Interviewer: How does a small protein grip a surface where charged side chains lie right beside greasy ones?

Designer: That is the problem posed by this zinc-binding protein from a Candidatus Bathyarchaeota archaeon. The site mixes arginines, polar groups and hydrophobic patches across strands, helices and loops. Nothing here is assayed: every structure and every effect on binding is a model's prediction.

Interviewer: The target sequence is: MSEERKVAVVACGGMDKALGSVARACAFKVVEKLKPESSVLVCIPPLVIGAKPHSEWVKKYSIITIDGCSERCATKIVAKNGGKIRGRVFIPQSAQKYGLKPKTSTDIGLEGEELAEKIAHETALLVDKILRK

The starting 91-residue minibinder is: SVYFVFDPEKAGKGKDAKKLEKLADKIMDLRADFYEAKMKYDSDEGKGSPKLKKKIEKLIKKLIKLLEKFRKLAEKLGVPEEYEELKAAVF

Backbone model:
């Protein structure tokens, strides 16, 4: 029950871009809906300052990063904190694949929600793939 | 596939394994730059821009070149499947 294998999901913290908000919506859908027993949500601020439990989860679990722009902040911050990144999701690539355009950073709109849902399902499959290895 | 799964421990512990991991990271940086440039090119503001078109073409050439370096190194290290995962994630 308590120490089962899990995957940590770390999403873009960028507040100024719609695709960053899609990344966070995707992470919530994965952790709360699709894989609630096999994933945890890691917040970047507590990770960076070393606050528990997020700093411990990054060292304990395999990690999927979900980035919303080419700065790849989630990926870079996890790497700087010694995390083992097993999956790298890049929201702009998915947006182009599905032809879906989120609205704004504070309201991603129907297309943004559809995009987050599609990526969340793909990311959930990635959680399973990582745990089978 | 629009994501990359990489287990660096499969490639071993030597200098070449570290090179493989750094190459993957660089390729993922360029993937991010490529799709961001493509998104701008497809937007109303950037549509038809020769500058963005040239940038996209340069990024594709760089990606192909680095993917080939990755393929050769992954084969040398006995992890050719990592190349297939990376290639599928980039394009």
């Amino acid at each position: 029950m308590s120490e089962e294998r899990k995957v940590a999901v770390v999403a873009c913290g960028g507040m100024d871009k719609a695709l960053g908000s899609v990344a966070r919506a995707c992470a919530f859908k994965v952790v709360e809906k699709l894989k609630p027993e096999s994933s945890v949500l890691v917040c970047i601020p507590p990770l960076v300052i070393g606050a528990k439990p997020h700093s411990e989860w990054v060292k304990k679990y395999s990690i999927i990063t979900i980035d919303g722009c080419s700065e790849r902040c989630a990926t870079k911050i996890v790497a700087k904190n010694g995390g083992k990144i097993r999956g790298r999701v890049f929201i702009p690539q998915s947006a182009q694949k599905y032809g879906l355009k989120p609205k704004t950073s504070t309201d991603i709109g129907l297309e943004g929600e559809e995009l987050a849902e599609k990526i969340a399902h793909e990311t959930a499959l990635l959680v399973d793939k990582i745990l089978r290895k | 596939s629009v994501y990359f799964v990489f287990d660096p421990e499969k490639a071993g512990k030597g200098k070449d394994a570290k090179k493989l991991e750094k190459l993957a990271d660089k390729i993922m940086d360029l993937r991010a730059d490529f799709y961001e440039a493509k998104m701008k090119y497809d937007s109303d503001e950037g549509k038809g821009s020769p500058k963005l078109k040239k940038k996209i073409e340069k990024l594709i050439k760089k990606l192909i070149k680095l993917l080939e370096k990755f393929r050769k190194l992954a084969e040398k290290l006995g992890v050719p499947e990592e190349y297939e995962e990376l290639k599928a994630a980039v394009f």

Each candidate adds mutations to the parent, the best binder so far. Does F4N/K38V bind more tightly than the starting parent?

Designer: No, it is predicted to bind far less tightly. In the parent, binder strand residue F4 only grazes target R86, G87 and R88, and K38 in helix 1 grazes target Q96. The candidate has no reliable pose, and such faint contacts don't explain so large a drop.

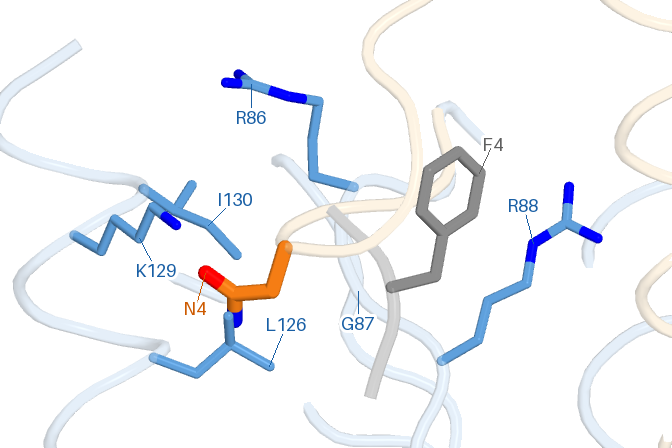
F4N, laid onto the parent's pose near target R86, R88 and L126, with the old side chain gray, the new one orange and target residues blue. Throughout, dashed lines are the polar contacts of just the one model drawn; some don't hold up in repeat predictions, and the text doesn't count them.

Interviewer: Should D25E/Y35L be avoided?

Designer: Yes, predicted binding drops. In the parent's helix 1, D25 forms a salt bridge with target R88, and Y35 rests on target F90 and Q93. Glutamate lengthens the acid and leucine removes the ring, but without a trustworthy pose I can't blame either.

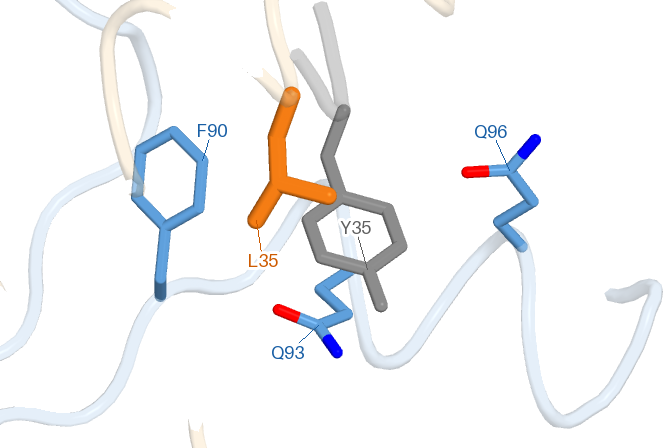
Y35L with target F90, Q93 and Q96.

Interviewer: Does K10W/D29W favour binding or disfavour it?

Designer: It disfavours it in the model, and the pose is uncertain. Binder loop residue K10 has no lasting target contact, but D29 in helix 1 pairs with target R72. Tryptophan cannot supply that negative charge, a plausible cost.

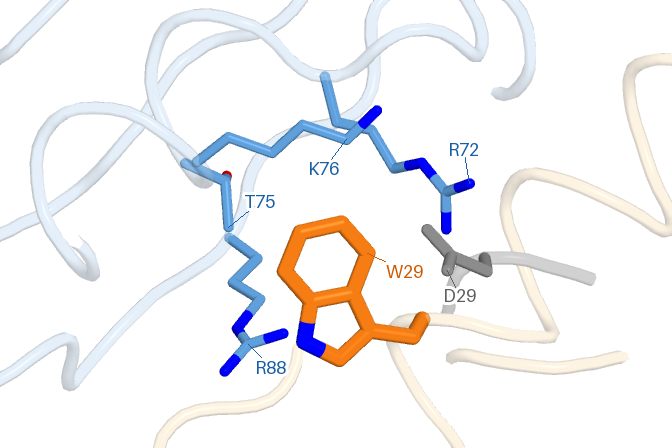
D29W with target R72, K76 and R88.

Interviewer: Is binding preserved, improved or reduced following V2H/E85D?

Designer: Preserved, by prediction. On the binder's strand, H2 keeps valine's contact with target Q93 and adds hydrogen bonds to target S94 and E122. In binder helix 3, the shorter D85 loses the salt bridge to target K129. The changes may cancel, or both may matter little. The parent stays.

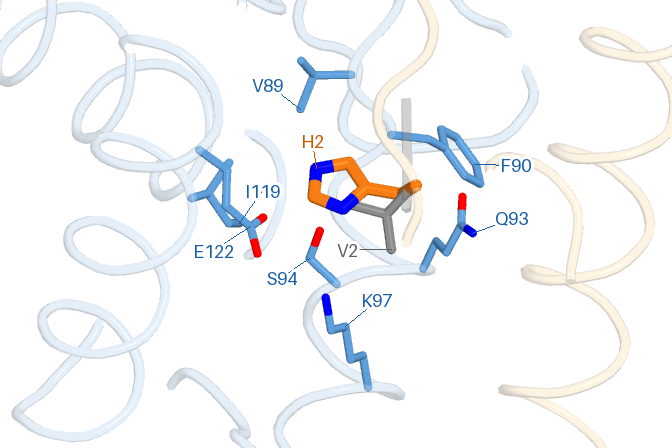
V2H with target Q93, S94 and E122.

Interviewer: Would K10A/D25M bind less well than the parent?

Designer: No, it is expected to bind better, and becomes the parent. Binder A10 stays clear of the target. M25 trades the salt bridge for packing against target I85 and R88, plus a hydrogen bond from its backbone to R88. Arginine has a greasy stem beneath its charged tip, which may suit methionine, though K10A could also contribute.

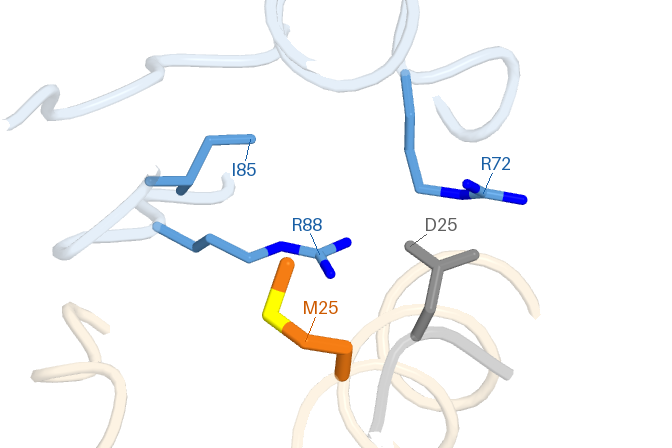
D25M with target R72, I85 and R88.

Interviewer: How do you rate D7T/R31E?

Designer: Harmful to predicted binding, most likely. Binder loop residue T7 still touches target R86 but lacks aspartate's salt bridge. In helix 1, E31 stays against target Q93 without arginine's hydrogen bond. Either lost polar link could be responsible.

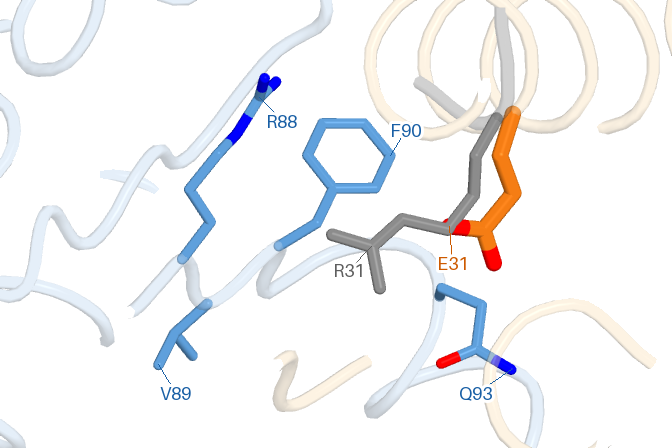
R31E with target R88, F90 and Q93.

Interviewer: Does Y35W/E85D bind more tightly than the parent?

Designer: Yes, more tightly in the model, so both mutations carry forward. Binder W35 keeps tyrosine's packing on target F90 and Q93 and spreads onto Q96 and K97, although its backbone bond to Q96 goes. Binder D85 again loses the salt bridge to target K129. Since E85D was part of a neutral pair earlier, I suspect the broader ring helps.

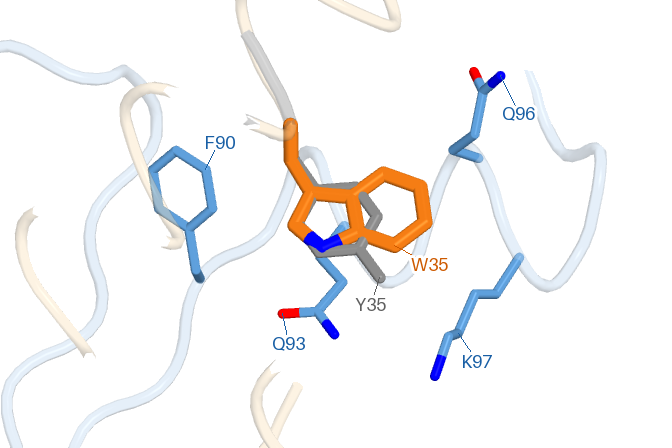
Y35W with target F90, Q93, Q96 and K97.

Interviewer: Should D29S/E36T be avoided?

Designer: Yes, computed binding drops sharply. Binder S29 hydrogen-bonds to target R72, where aspartate made salt bridges to both R72 and R88. Further along helix 1, E36 hydrogen-bonded to the side chain and backbone of target S70; T36 merely touches it. The pair probably loosens two anchors at once.

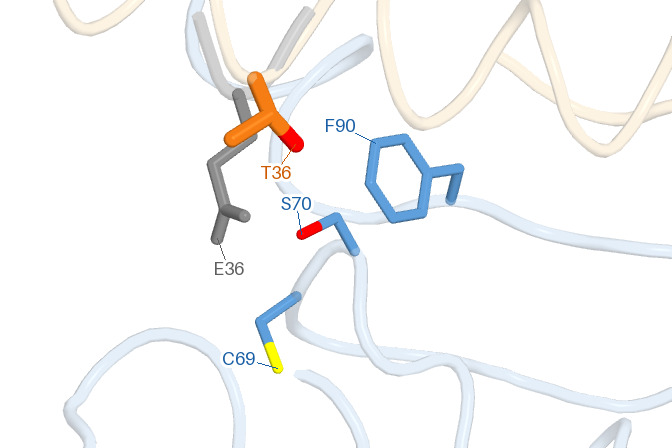
E36T with target C69, S70 and F90.

Interviewer: Does V2L/R31Y favour binding or disfavour it?

Designer: It strongly disfavours it, the prediction says. Binder V2 now nestles against target V89, E122 and L126, and leucine loses L126. Binder Y31 removes a positive charge near target R88, but also the hydrogen bond to target Q93. Relieving that repulsion apparently doesn't make up for the losses.

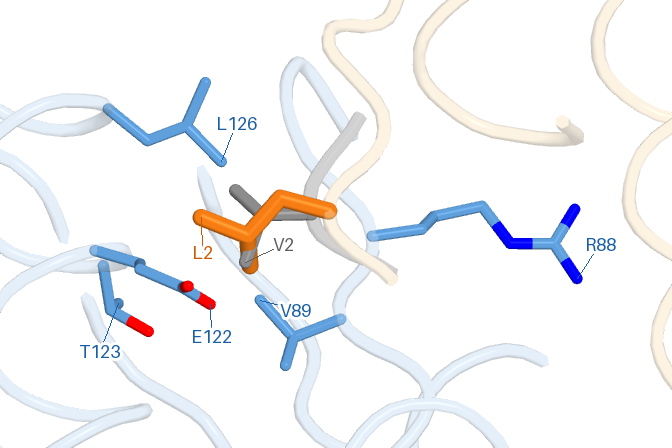
V2L with target V89, E122 and L126.

Interviewer: Is binding preserved, improved or reduced following A32D/L86I?

Designer: Improved, as modelled, making this the new parent. In helix 1, A32 simply sat against target S70, R72 and F90. Aspartate keeps the F90 contact and forms salt bridges with target R72 and R88. Binder position 86, in helix 3, makes no steady contact either way. Charge pairing is the likely explanation, though A32D is never tested alone.

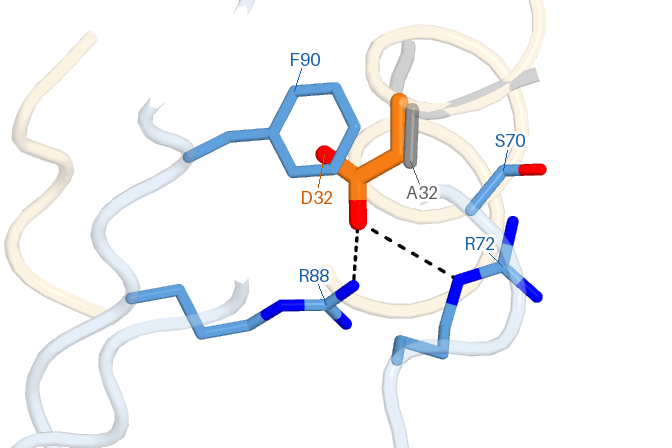
A32D with target R72, R88 and F90.

Interviewer: Would W35T/E36Q bind less well than the parent?

Designer: No, it is predicted to bind about as well, and the parent stays. Binder T35 keeps target F90 and Q93, exchanging Q96 for P92. Binder Q36 retains the hydrogen bonds to target S70 and also touches C69. So position 36 seems not to need a charge, and a large ring at 35 looks dispensable, at least alongside glutamine.

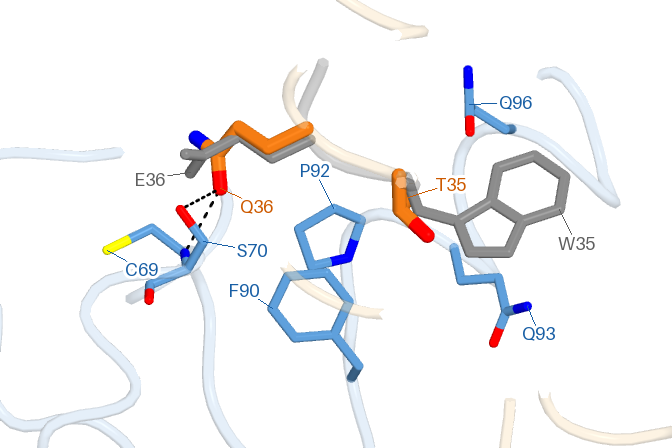
W35T/E36Q with target S70, F90, P92 and Q93.

Interviewer: How do you rate S1G/R31Q?

Designer: Most likely very harmful, going by the model. At the binder's tip, G1 keeps the backbone pairing with target F90, but loses serine's packing on target Q93 and S94 and its side-chain bond to S94. Binder Q31 still hydrogen-bonds to Q93. These modest changes don't fully explain the size of the fall.

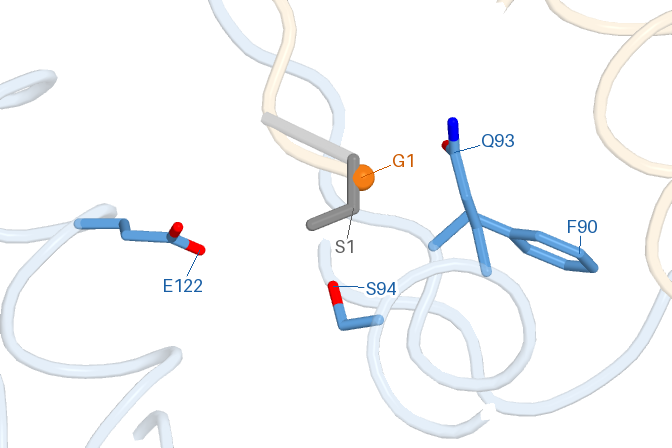
S1G with target F90, Q93 and S94.

Interviewer: Does V5I/E36P bind more tightly than the parent?

Designer: No, less tightly by prediction. Binder loop residue I5 keeps valine's backbone bond to target R86 and its packing, except on G87. Binder P36 leaves target S70 for F90, abandoning the hydrogen bonds, and proline may also strain helix 1. Binder S1 loses its backbone pairing too.

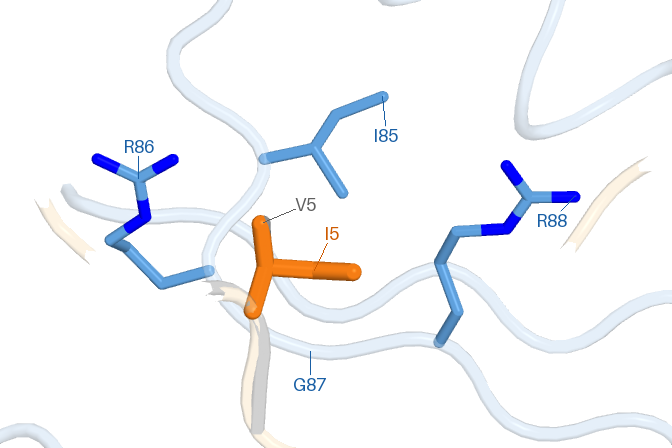
V5I with target I85, R86, G87 and R88.

Interviewer: Should S1L/R31Q be avoided?

Designer: Yes, modelled binding falls steeply. Binder L1 keeps the backbone pairing with target F90 but has no hydroxyl for target S94, and Q31 now hardly reaches target Q93. Both R31Q candidates fare badly, but both also replace S1, so the causes remain entangled.

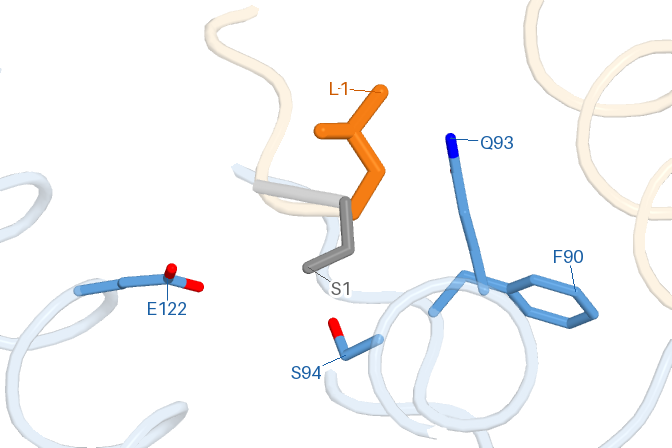
S1L with target F90, Q93 and S94.

Interviewer: Does Y3L/E36R favour binding or disfavour it?

Designer: It disfavours it, according to the model. Binder Y3 pairs backbone to backbone with target R88; L3 instead leans on target V89 and L126, and S1 loses its own pairing. Binder R36 touches target S70 without hydrogen bonds. I infer that the extra greasy contact doesn't repay those lost bonds.

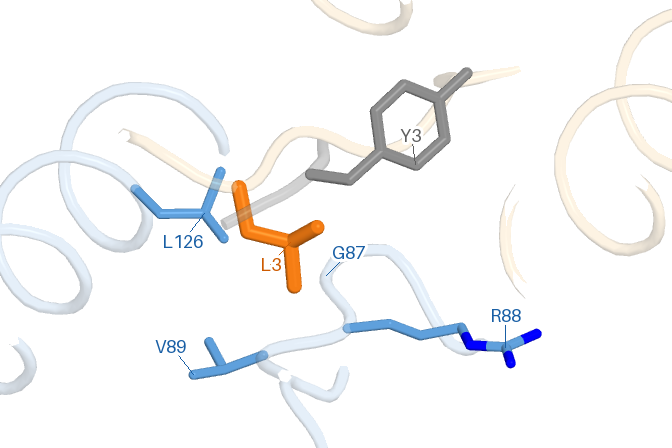
Y3L with target R88, V89 and L126.

Interviewer: Is binding preserved, improved or reduced following V2W/D29W?

Designer: Greatly reduced in the prediction, and the binder shifts position. Its W2 leaves valine's niche for target Q93, K97 and Y98, perhaps because the ring doesn't fit. Its W29 lies against target R72 and K76, giving up the salt bridges to R72 and R88.

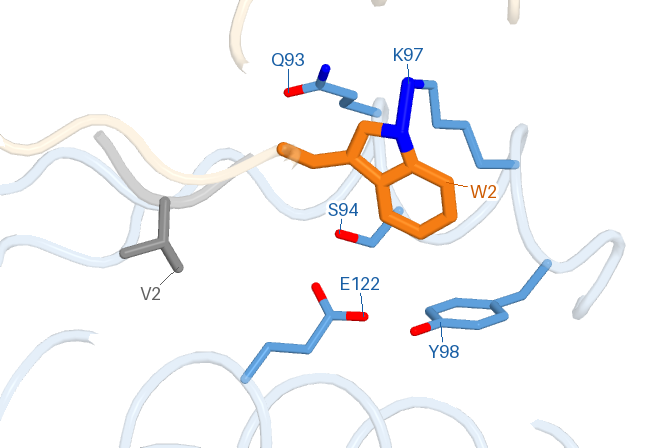
V2W with target Q93, K97 and Y98, the old binder laid onto the new pose.

Interviewer: Would M25R/D42E bind less well than the parent?

Designer: Yes, it is expected to bind less well. Binder R25 loses methionine's packing on target I85 and scarcely meets target R88, whose like charge may repel it. Later in helix 1, E42 loses the hydrogen bond that D42 makes to target Q96.

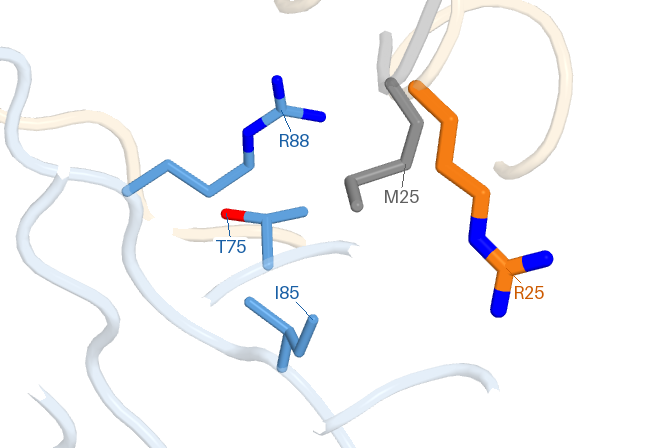
M25R with target T75, I85 and R88.

Interviewer: How do you rate S1Y/E36V?

Designer: Probably harmful, as computed. Binder Y1 moves to target K97 and E122, leaving the hydrogen bonds with F90 and S94 behind. Binder V36 touches target F90 but has no polar group for S70. Both swap hydrogen bonds for packing, apparently a poor trade here.

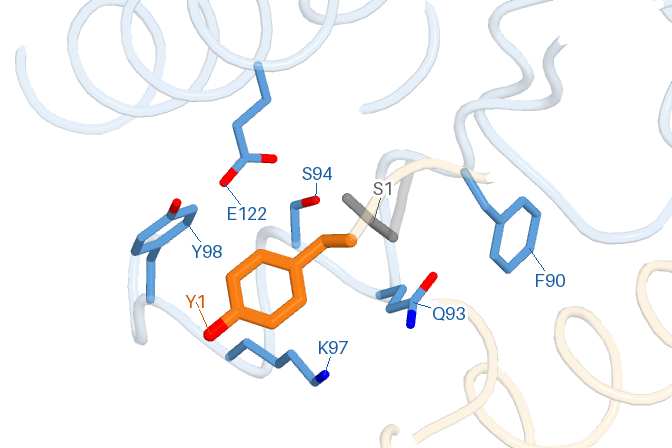
S1Y with target F90, S94, K97 and E122.

Interviewer: Which design comes out best overall?

Designer: The one carrying K10A/D25M/A32D/Y35W/E85D/L86I. It is predicted to bind far better than the start, with a confidently modelled interface.

Its sequence is: SVYFVFDPEAAGKGKDAKKLEKLAMKIMDLRDDFWEAKMKYDSDEGKGSPKLKKKIEKLIKKLIKLLEKFRKLAEKLGVPEEYEDIKAAVF

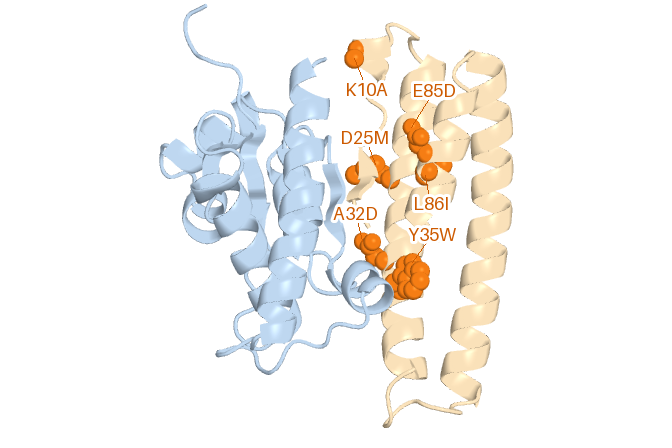
The whole final complex, with the target pale blue, the binder pale orange and side chains that differ from the start as orange spheres.

Interviewer: So what does this target want from a binder?

Designer: The predictions favour two gripping elements, though paired mutations leave individual credit uncertain. One is the binder's opening stretch, where S1, Y3 and V5 pair their backbones with target F90, R88 and R86. Serine suits position 1. Valine suits position 2, though histidine seemed tolerable in an early parent. Binder F4 covers target L126 and I130, and D7 pairs with target R86.

The other is helix 1. There the predictions favour aspartates at binder positions 29 and 32, facing target R72 and R88, and methionine at 25 against target I85 and R88. Position 35 should cover target F90 and Q93, with tryptophan or, alongside Q36, threonine. Position 36 wants glutamate or glutamine to hydrogen-bond with target S70. Binder R31 is best kept despite the like charge nearby, since every candidate replacing it fares worse.

The predictions argue against bulky residues at the binder's tip, removing the acid at 29, arginine at 25, and anything at 36 that gives up the hydrogen bonds to target S70.